# Shaping a minibinder against an M23 family peptidase

Our starting design was an 89-residue minibinder that laid its first strand along an M23 family peptidase from Actinopolyspora, backbone to backbone. The structures and effects described here are computed predictions, plausible but unverified by experiment.

The target: MRGWAVALLLTLVTGAVAASGHAGPPPERSGSSSPSRSSPREPLRNPLRGPVEVLRDFRKPRDRYGPGHRGVDLLTRPRREVLAAAAGTVGHAGFVVDRHVVAINHGDGLSTTYEPVLPEVAAGQRVDRGEVIGHVTAGHPECPTKPPNTCLHWGLRDHDAYLDPLVQLRTGGVRLLPWRAAGEAGP

The starting binder: GKRKFIMVDDDYDITFTIYVYRFYDDDDDDYYYEIYIEDDKGDKVELKVSKDFDYEFKPIKQSGSGEKNYKKVEKSIKKILKELKKLLQ

Co-folded model of the target and the binder:
Amino acid sequence: MRGWAVALLLTLVTGAVAASGHAGPPPERSGSSSPSRSSPREPLRNPLRGPVEVLRDFRKPRDRYGPGHRGVDLLTRPRREVLAAAAGTVGHAGFVVDRHVVAINHGDGLSTTYEPVLPEVAAGQRVDRGEVIGHVTAGHPECPTKPPNTCLHWGLRDHDAYLDPLVQLRTGGVRLLPWRAAGEAGP
Amino acid sequence: GKRKFIMVDDDYDITFTIYVYRFYDDDDDDYYYEIYIEDDKGDKVELKVSKDFDYEFKPIKQSGSGEKNYKKVEKSIKKILKELKKLLQ
Repeated sequence: MRGWAVALLLTLVTGAVAASGHAGPPPERSGSSSPSRSSPREPLRNPLRGPVEVLRDFRKPRDRYGPGHRGVDLLTRPRREVLAAAAGTVGHAGFVVDRHVVAINHGDGLSTTYEPVLPEVAAGQRVDRGEVIGHVTAGHPECPTKPPNTCLHWGLRDHDAYLDPLVQLRTGGVRLLPWRAAGEAGP
Repeated sequence: GKRKFIMVDDDYDITFTIYVYRFYDDDDDDYYYEIYIEDDKGDKVELKVSKDFDYEFKPIKQSGSGEKNYKKVEKSIKKILKELKKLLQ
């Protein structure tokens, strides 16, 4: 049942997207040729402070209801602050089935989701990148962890497509030194 | 044993992906880490780090980078390792 609850919560957040006029008759699928709508987006950041361990990676589902992982699971603890990954408008903040969910719309069909998160924001509220949007709560049974640890599920969507939020992070102005292959140099 | 971490360096607004492998050295009866740090452009650094987080940074010759860039990268790496020490211990 716990795996079902996680899938249902993701579906319910996606259901809000499916209830949008986006799912209507052949919408502006012509890929809107308006260049101004492709204005640069603010880069994503991870929604937790400090280095954060990724316990479950994104695994793109084959279809809308197929098996997969529609985001990443980040190792954390209850009551840790959760930060908006980018500026936007809160689309949802509240209890969904068995846990609290925050969803933020970033423009151009891009949105992020965070669960389980007790919200400190409300639907319709503007938030900045890095603004506290709530606190982690217990309960992510599909994430392999032991008390006092828990997981934050962090999802990214572009319209109806699930994306890996780790791929959407942006590089700043600092570059690392060249790499040697992991097994090549040895100690 | 592979563990994966992400970290944002807010000073530079750079996101790092960090892979940590732990190895046991039978001769020393002790373990050490190999830590691989990558940005989203594919730039990479490899470090061998003791259990106490002592490390030797071995720069590879760089085209066009120079000493100033190397010191900036080393500062970022030290910040990453300081935080990882807290998480791994």

Binder Lys4 and Ile6 made backbone hydrogen bonds with target Val54 and Val52, respectively, and the Ile6 side chain nestled among target Asn46, Val54, Leu74 and Leu166. Binder Phe5 and Met7 covered the target from Gly50 to Glu53. Salt bridges flanked this centre, joining binder Arg3, Lys4, Asp10 and Asp13 to target Glu53, Asp57, Arg45 and Arg129, in that order.

Every swap was made in the best binder so far, which we'll call the reference.

## 1. Tyr12→Ser

Introducing Tyr12→Ser left predicted affinity about the same. Neither side chain kept a steady hold on the target from this binder loop, which may explain the indifference. The binder shifted and its Leu87 left target Pro51. The start remained our reference.

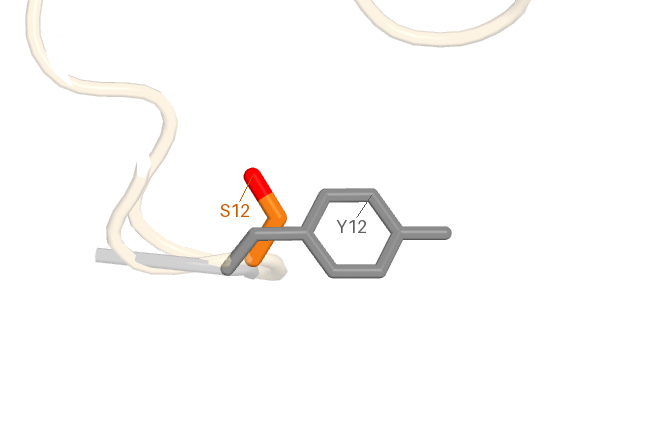
Tyr12→Ser, with the old side chain gray and the new one orange; target residues, blue elsewhere, are too distant to appear. Throughout, dashed lines are the polar contacts of just the one model drawn; only those that persist from model to model count as bonds in the text.

## 2. Asp13→Tyr, Ile14→Phe and Lys48→Met

With Asp13→Tyr, Ile14→Phe and Lys48→Met, binding was predicted to be looser than the reference's, and the design was dropped. It had no reliable placement on the target. Tyrosine lacks the charge that tied binder Asp13 to target Arg129, while the other positions had no lasting contacts, but we can't single out a culprit.

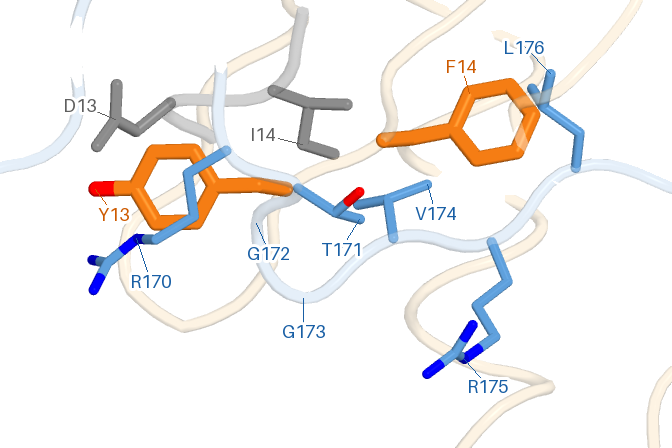
Asp13→Tyr and Ile14→Phe laid onto the earlier pose, beside target Arg170 through Leu176.

## 3. Ile6→Val, Ile14→Val and Asp43→Tyr

Computed affinity after Ile6→Val, Ile14→Val and Asp43→Tyr was reduced, so the reference stood. No convincing complex emerged. Valine, a carbon smaller, may have underfilled the largely hydrophobic site of binder Ile6. However, binder Asp43 had grazed target Arg175 and Leu177, and either companion swap could have contributed.

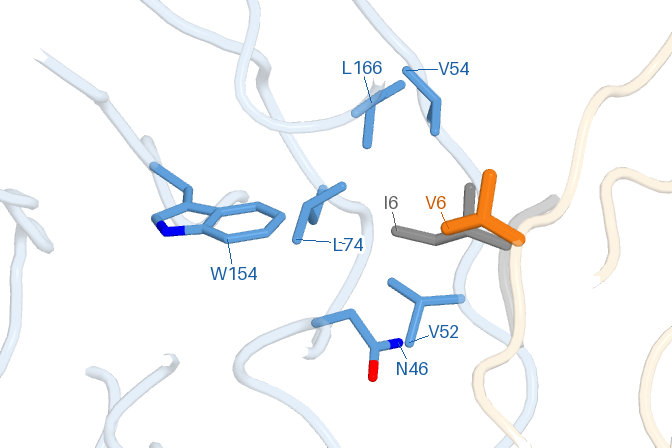
Ile6→Val laid onto the earlier pose, among target Asn46, Val52, Val54, Leu74, Trp154 and Leu166.

## 4. Arg3→Asn

What Arg3→Asn did, basically, was sharply reduce predicted binding. Binder Arg3 had rested against target Glu53 and formed a salt bridge with it. With short, neutral asparagine, the binder's placement became uncertain. This swap came alone, suggesting that arginine's reach and charge helped secure the first strand. Arginine stayed.

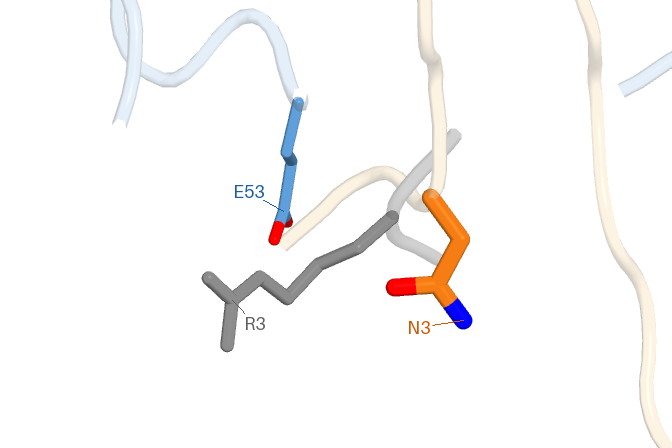
Arg3→Asn beside target Glu53.

## 5. Met7→Tyr

Introducing Met7→Tyr greatly increased predicted affinity, and this design became the reference. Tyrosine lay against target Gly50 and Pro51, just as methionine had. A flat ring plausibly suits that surface better than a flexible chain, since glycine exposes its backbone and proline stacks well with aromatics. As the binder resettled, its Ile6 gained packing with target Val52, while its Asp13 lost the bridge to target Arg129.

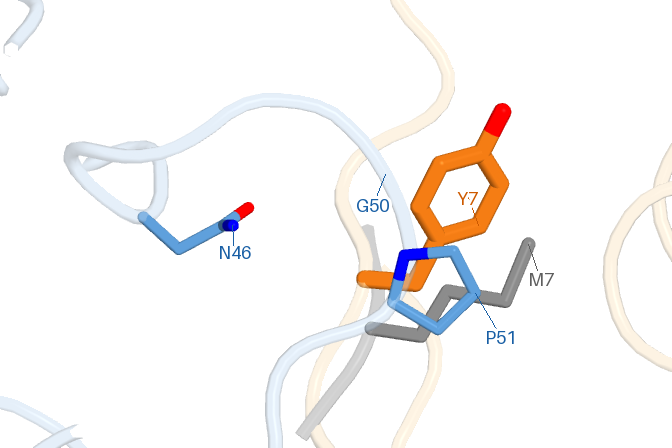
Met7→Tyr with target Asn46, Gly50 and Pro51.

## 6. Lys4→Glu

The Lys4→Glu design was expected to bind more loosely than the reference, and was set aside. The backbone bond to target Val54 survived, but the salt bridge to target Asp57 gave way to neighbouring negative charges. Repulsion is the likely explanation, although binder Val8 also lost a backbone hydrogen bond to target Asn46.

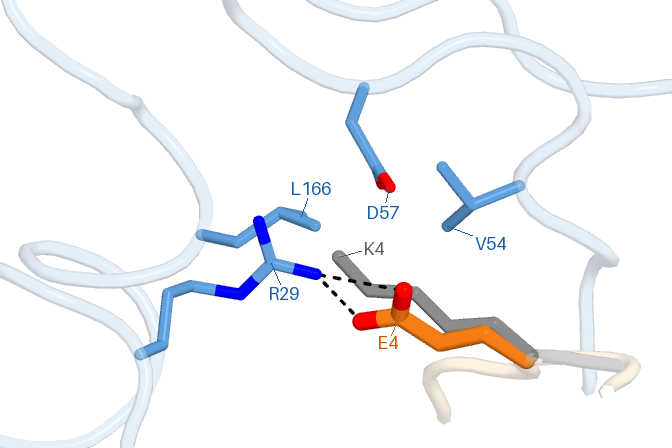
Lys4→Glu with target Arg29, Val54, Asp57 and Leu166.

## 7. Asp13→Phe

Modelled affinity after Asp13→Phe was essentially unchanged. The aspartate had no steady partner in the reference, and phenylalanine merely brushed target Thr171. The binder moved, gaining contacts with target Val174 and Arg175 while giving up packing against target Val52, Leu169 and Trp179. Those changes may have cancelled out, and the swap wasn't kept.

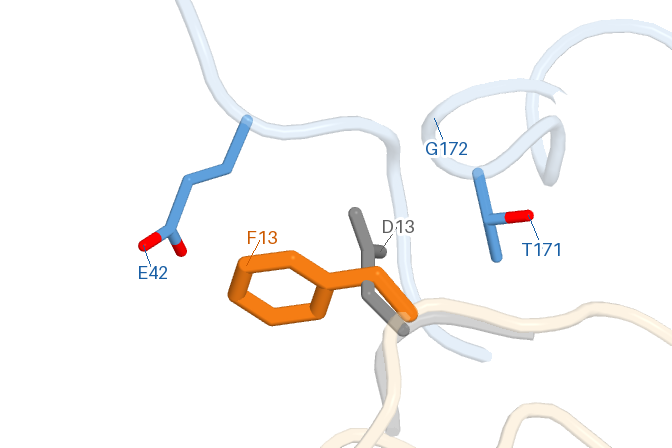
Asp13→Phe near target Glu42, Thr171 and Gly172.

## 8. Asp10→Glu

What Asp10→Glu did was weaken predicted binding, so the reference held. The longer loop residue kept the salt bridge to target Arg45 and added packing against it. Meanwhile the pose changed, and binder Tyr36 parted from target Trp179. The local contacts don't explain the decline.

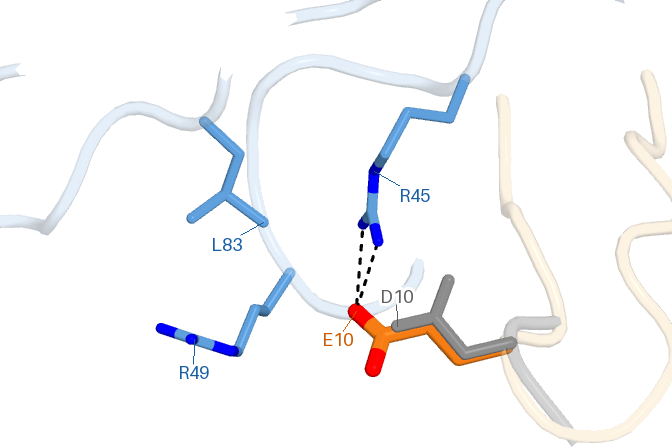
Asp10→Glu with target Arg45, Arg49 and Leu83.

## 9. Lys4→Phe, Ile6→Ala and Tyr21→Phe

Introducing Lys4→Phe, Ile6→Ala and Tyr21→Phe greatly decreased computed affinity, and none was retained. The bound arrangement was unclear. Phenylalanine at binder position 4 cannot form a salt bridge with target Asp57, and alanine would leave much of isoleucine's site empty. Binder Tyr21 had touched target Trp179, so all three swaps remain suspects.

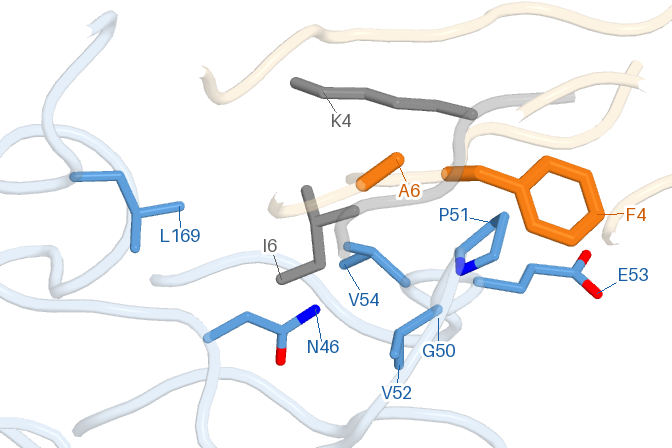
Ile6→Ala and Lys4→Phe with target Asn46, Gly50 through Val54, and Leu169.

## 10. Phe5→Leu, Phe23→Tyr and Glu83→Ile

With Phe5→Leu, Phe23→Tyr and Glu83→Ile, the prediction was for far looser binding, and the reference stayed. Binder Phe5 had covered target Val52 and Glu53, binder Phe23 had met target Ala185, and Glu83 in the binder's helix had leaned on target Pro51. Losing the broad ring at position 5 may have hurt, but with three swaps and no trustworthy pose, that's a guess.

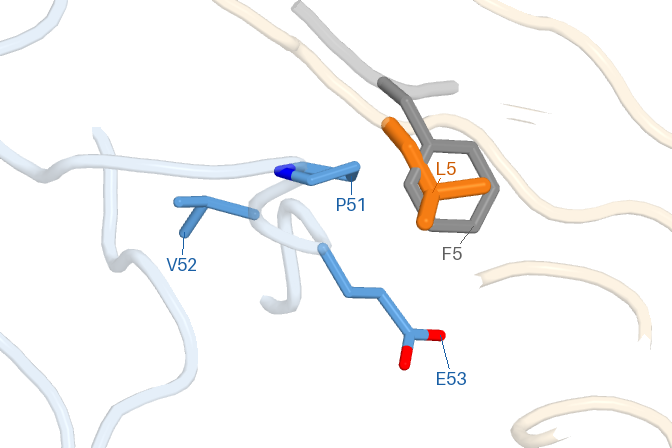
Phe5→Leu beside target Pro51, Val52 and Glu53.

## 11. Lys4→Arg, Tyr7→Glu and Asp10→Ser

Predicted affinity after Lys4→Arg, Tyr7→Glu and Asp10→Ser was greatly reduced. The design found no dependable fit and was discarded. Arginine preserved the positive charge, but glutamate removed the ring over target Gly50 and Pro51, and serine removed the charge facing target Arg45. Those two losses seem the likelier causes, though neither was isolated.

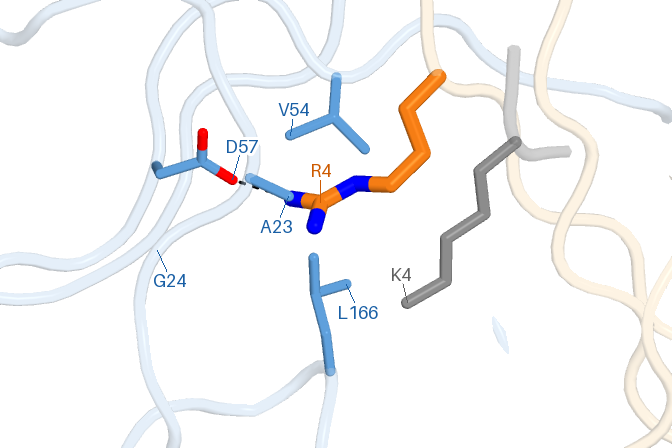
Lys4→Arg with target residues including Val54, Asp57 and Leu166.

## 12. Val8→Thr, Tyr21→Glu and Glu83→Asp

What Val8→Thr, Tyr21→Glu and Glu83→Asp did together was boost predicted binding, giving us a new reference. Threonine resembles valine in shape but carries a hydroxyl; it stayed against target Arg45 and hydrogen-bonded to the backbone of target Asn46. Binder position 21 let go of target Trp179, while binder Asp83 still touched target Pro51.

In the adjusted pose, binder Lys4 reached target Leu166, and binder Ile6 gained a backbone hydrogen bond to target Asn46 and packing with target Leu74. A better-seated first strand may explain the gain, but the credit belongs to the group.

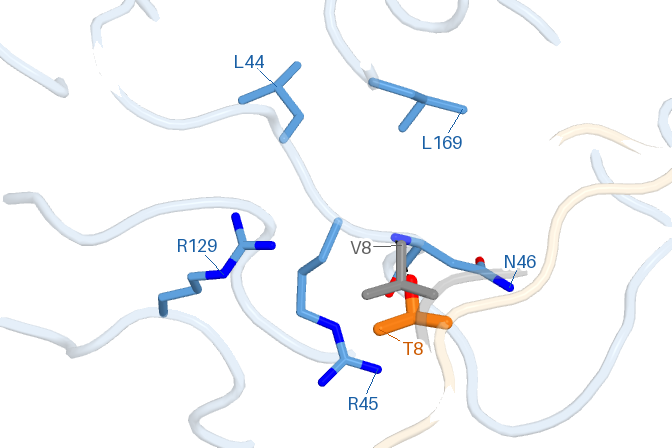
Val8→Thr with target Leu44, Arg45, Asn46, Arg129 and Leu169.

## 13. Lys4→Arg, Asp10→Glu and Thr15→Asn

Introducing Lys4→Arg, Asp10→Glu and Thr15→Asn increased modelled affinity, and all three entered the reference. On the binder's second strand, Asn15 kept threonine's contact with target Leu169 and added hydrogen bonds to the backbones of target Leu44 and Leu169, a job that suits an amide. Binder Arg4 kept the bonds to target Val54 and Asp57 but lost lysine's packing. Binder Glu10 bridged only to target Arg45, whereas aspartate had also reached target Arg49.

Asparagine is a tempting explanation, especially since Asp10→Glu alone had hurt earlier, but it was never tried separately.

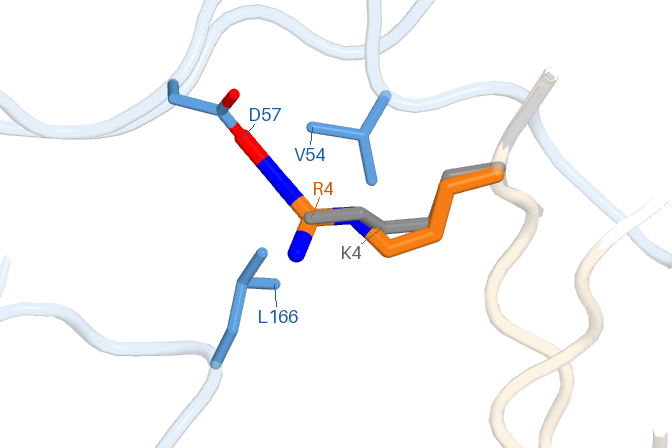
Lys4→Arg beside target Val54, Asp57 and Leu166.

## 14. Leu87→Gln

The Leu87→Gln design was predicted to bind on par with the reference, and wasn't adopted. This binder helix position traded packing against target Pro51 for a hydrogen bond to its backbone, apparently an even exchange.

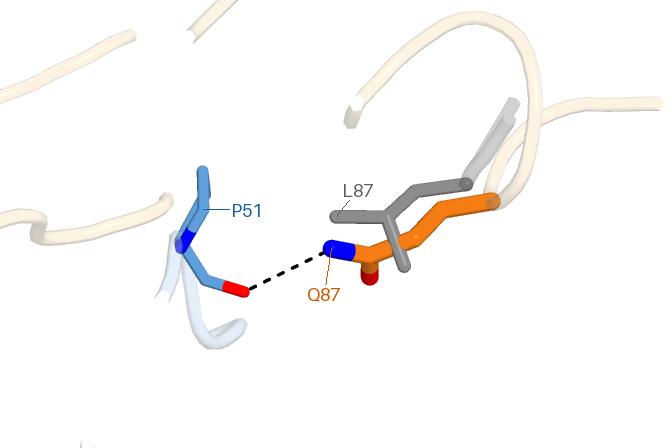
Leu87→Gln beside target Pro51.

## 15. Thr17→Asp

Expected affinity after Thr17→Asp was about the same, so the reference stood. Threonine had no stable partner on the target, whereas aspartate formed a salt bridge with target Arg170. Binder Arg4 gained packing with target Val54 and Leu166, and binder Ile6 lost it with target Val52. Perhaps the new bridge only repaid the cost of stripping water from its charges.

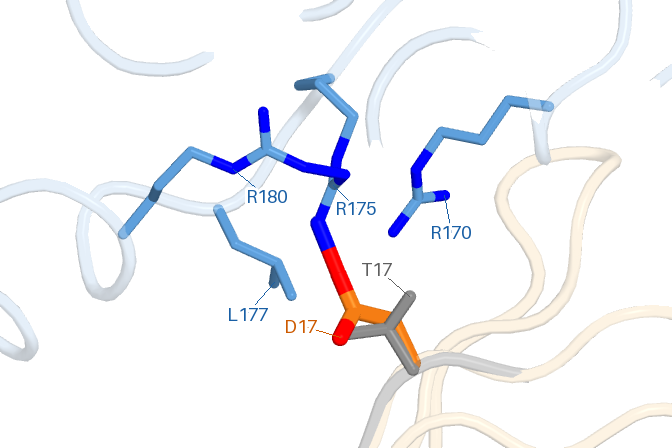
Thr17→Asp with target Arg170, Arg175, Leu177 and Arg180.

## What this target wants

The best overall was design 13, predicted to bind far better than the start. It carried Lys4→Arg, Met7→Tyr, Val8→Thr, Asp10→Glu, Thr15→Asn, Tyr21→Glu and Glu83→Asp.

Its sequence: GKRRFIYTDEDYDINFTIYVERFYDDDDDDYYYEIYIEDDKGDKVELKVSKDFDYEFKPIKQSGSGEKNYKKVEKSIKKILKDLKKLLQ

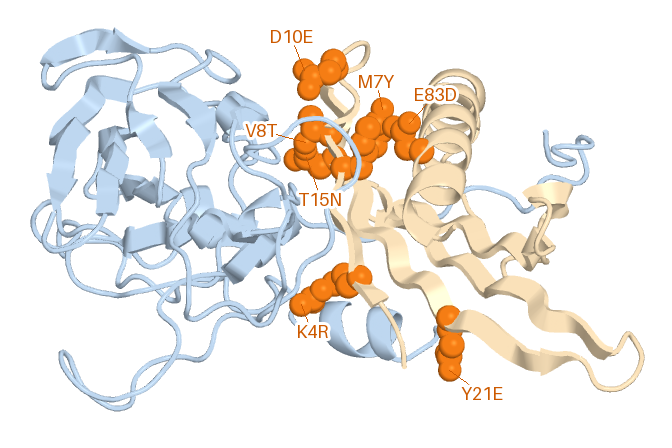
The final complex, with the target pale blue, the binder pale orange and the changed side chains as orange spheres.

The predictions favored an interface built on binder positions 3 to 8. That meant arginine at 3 for target Glu53, a positive charge at 4 for target Asp57, and tyrosine at 7 over target Gly50 and Pro51. More tentatively, since the evidence came from grouped swaps, they favored phenylalanine at 5, a hydrophobe as large as isoleucine at 6, and threonine at 8 and asparagine at 15 to hydrogen-bond with the target's backbone. The best design also kept an acid at 10 facing target Arg45, and rested its Lys58 to Ile60 loop on target Trp179.

The predictions argued against an acid at binder position 4, a short neutral residue at 3 and, less certainly, smaller side chains at 5 through 7. Single swaps outside that strand, at 12, 13, 17 and 87, made little computed difference, even when they added a bond.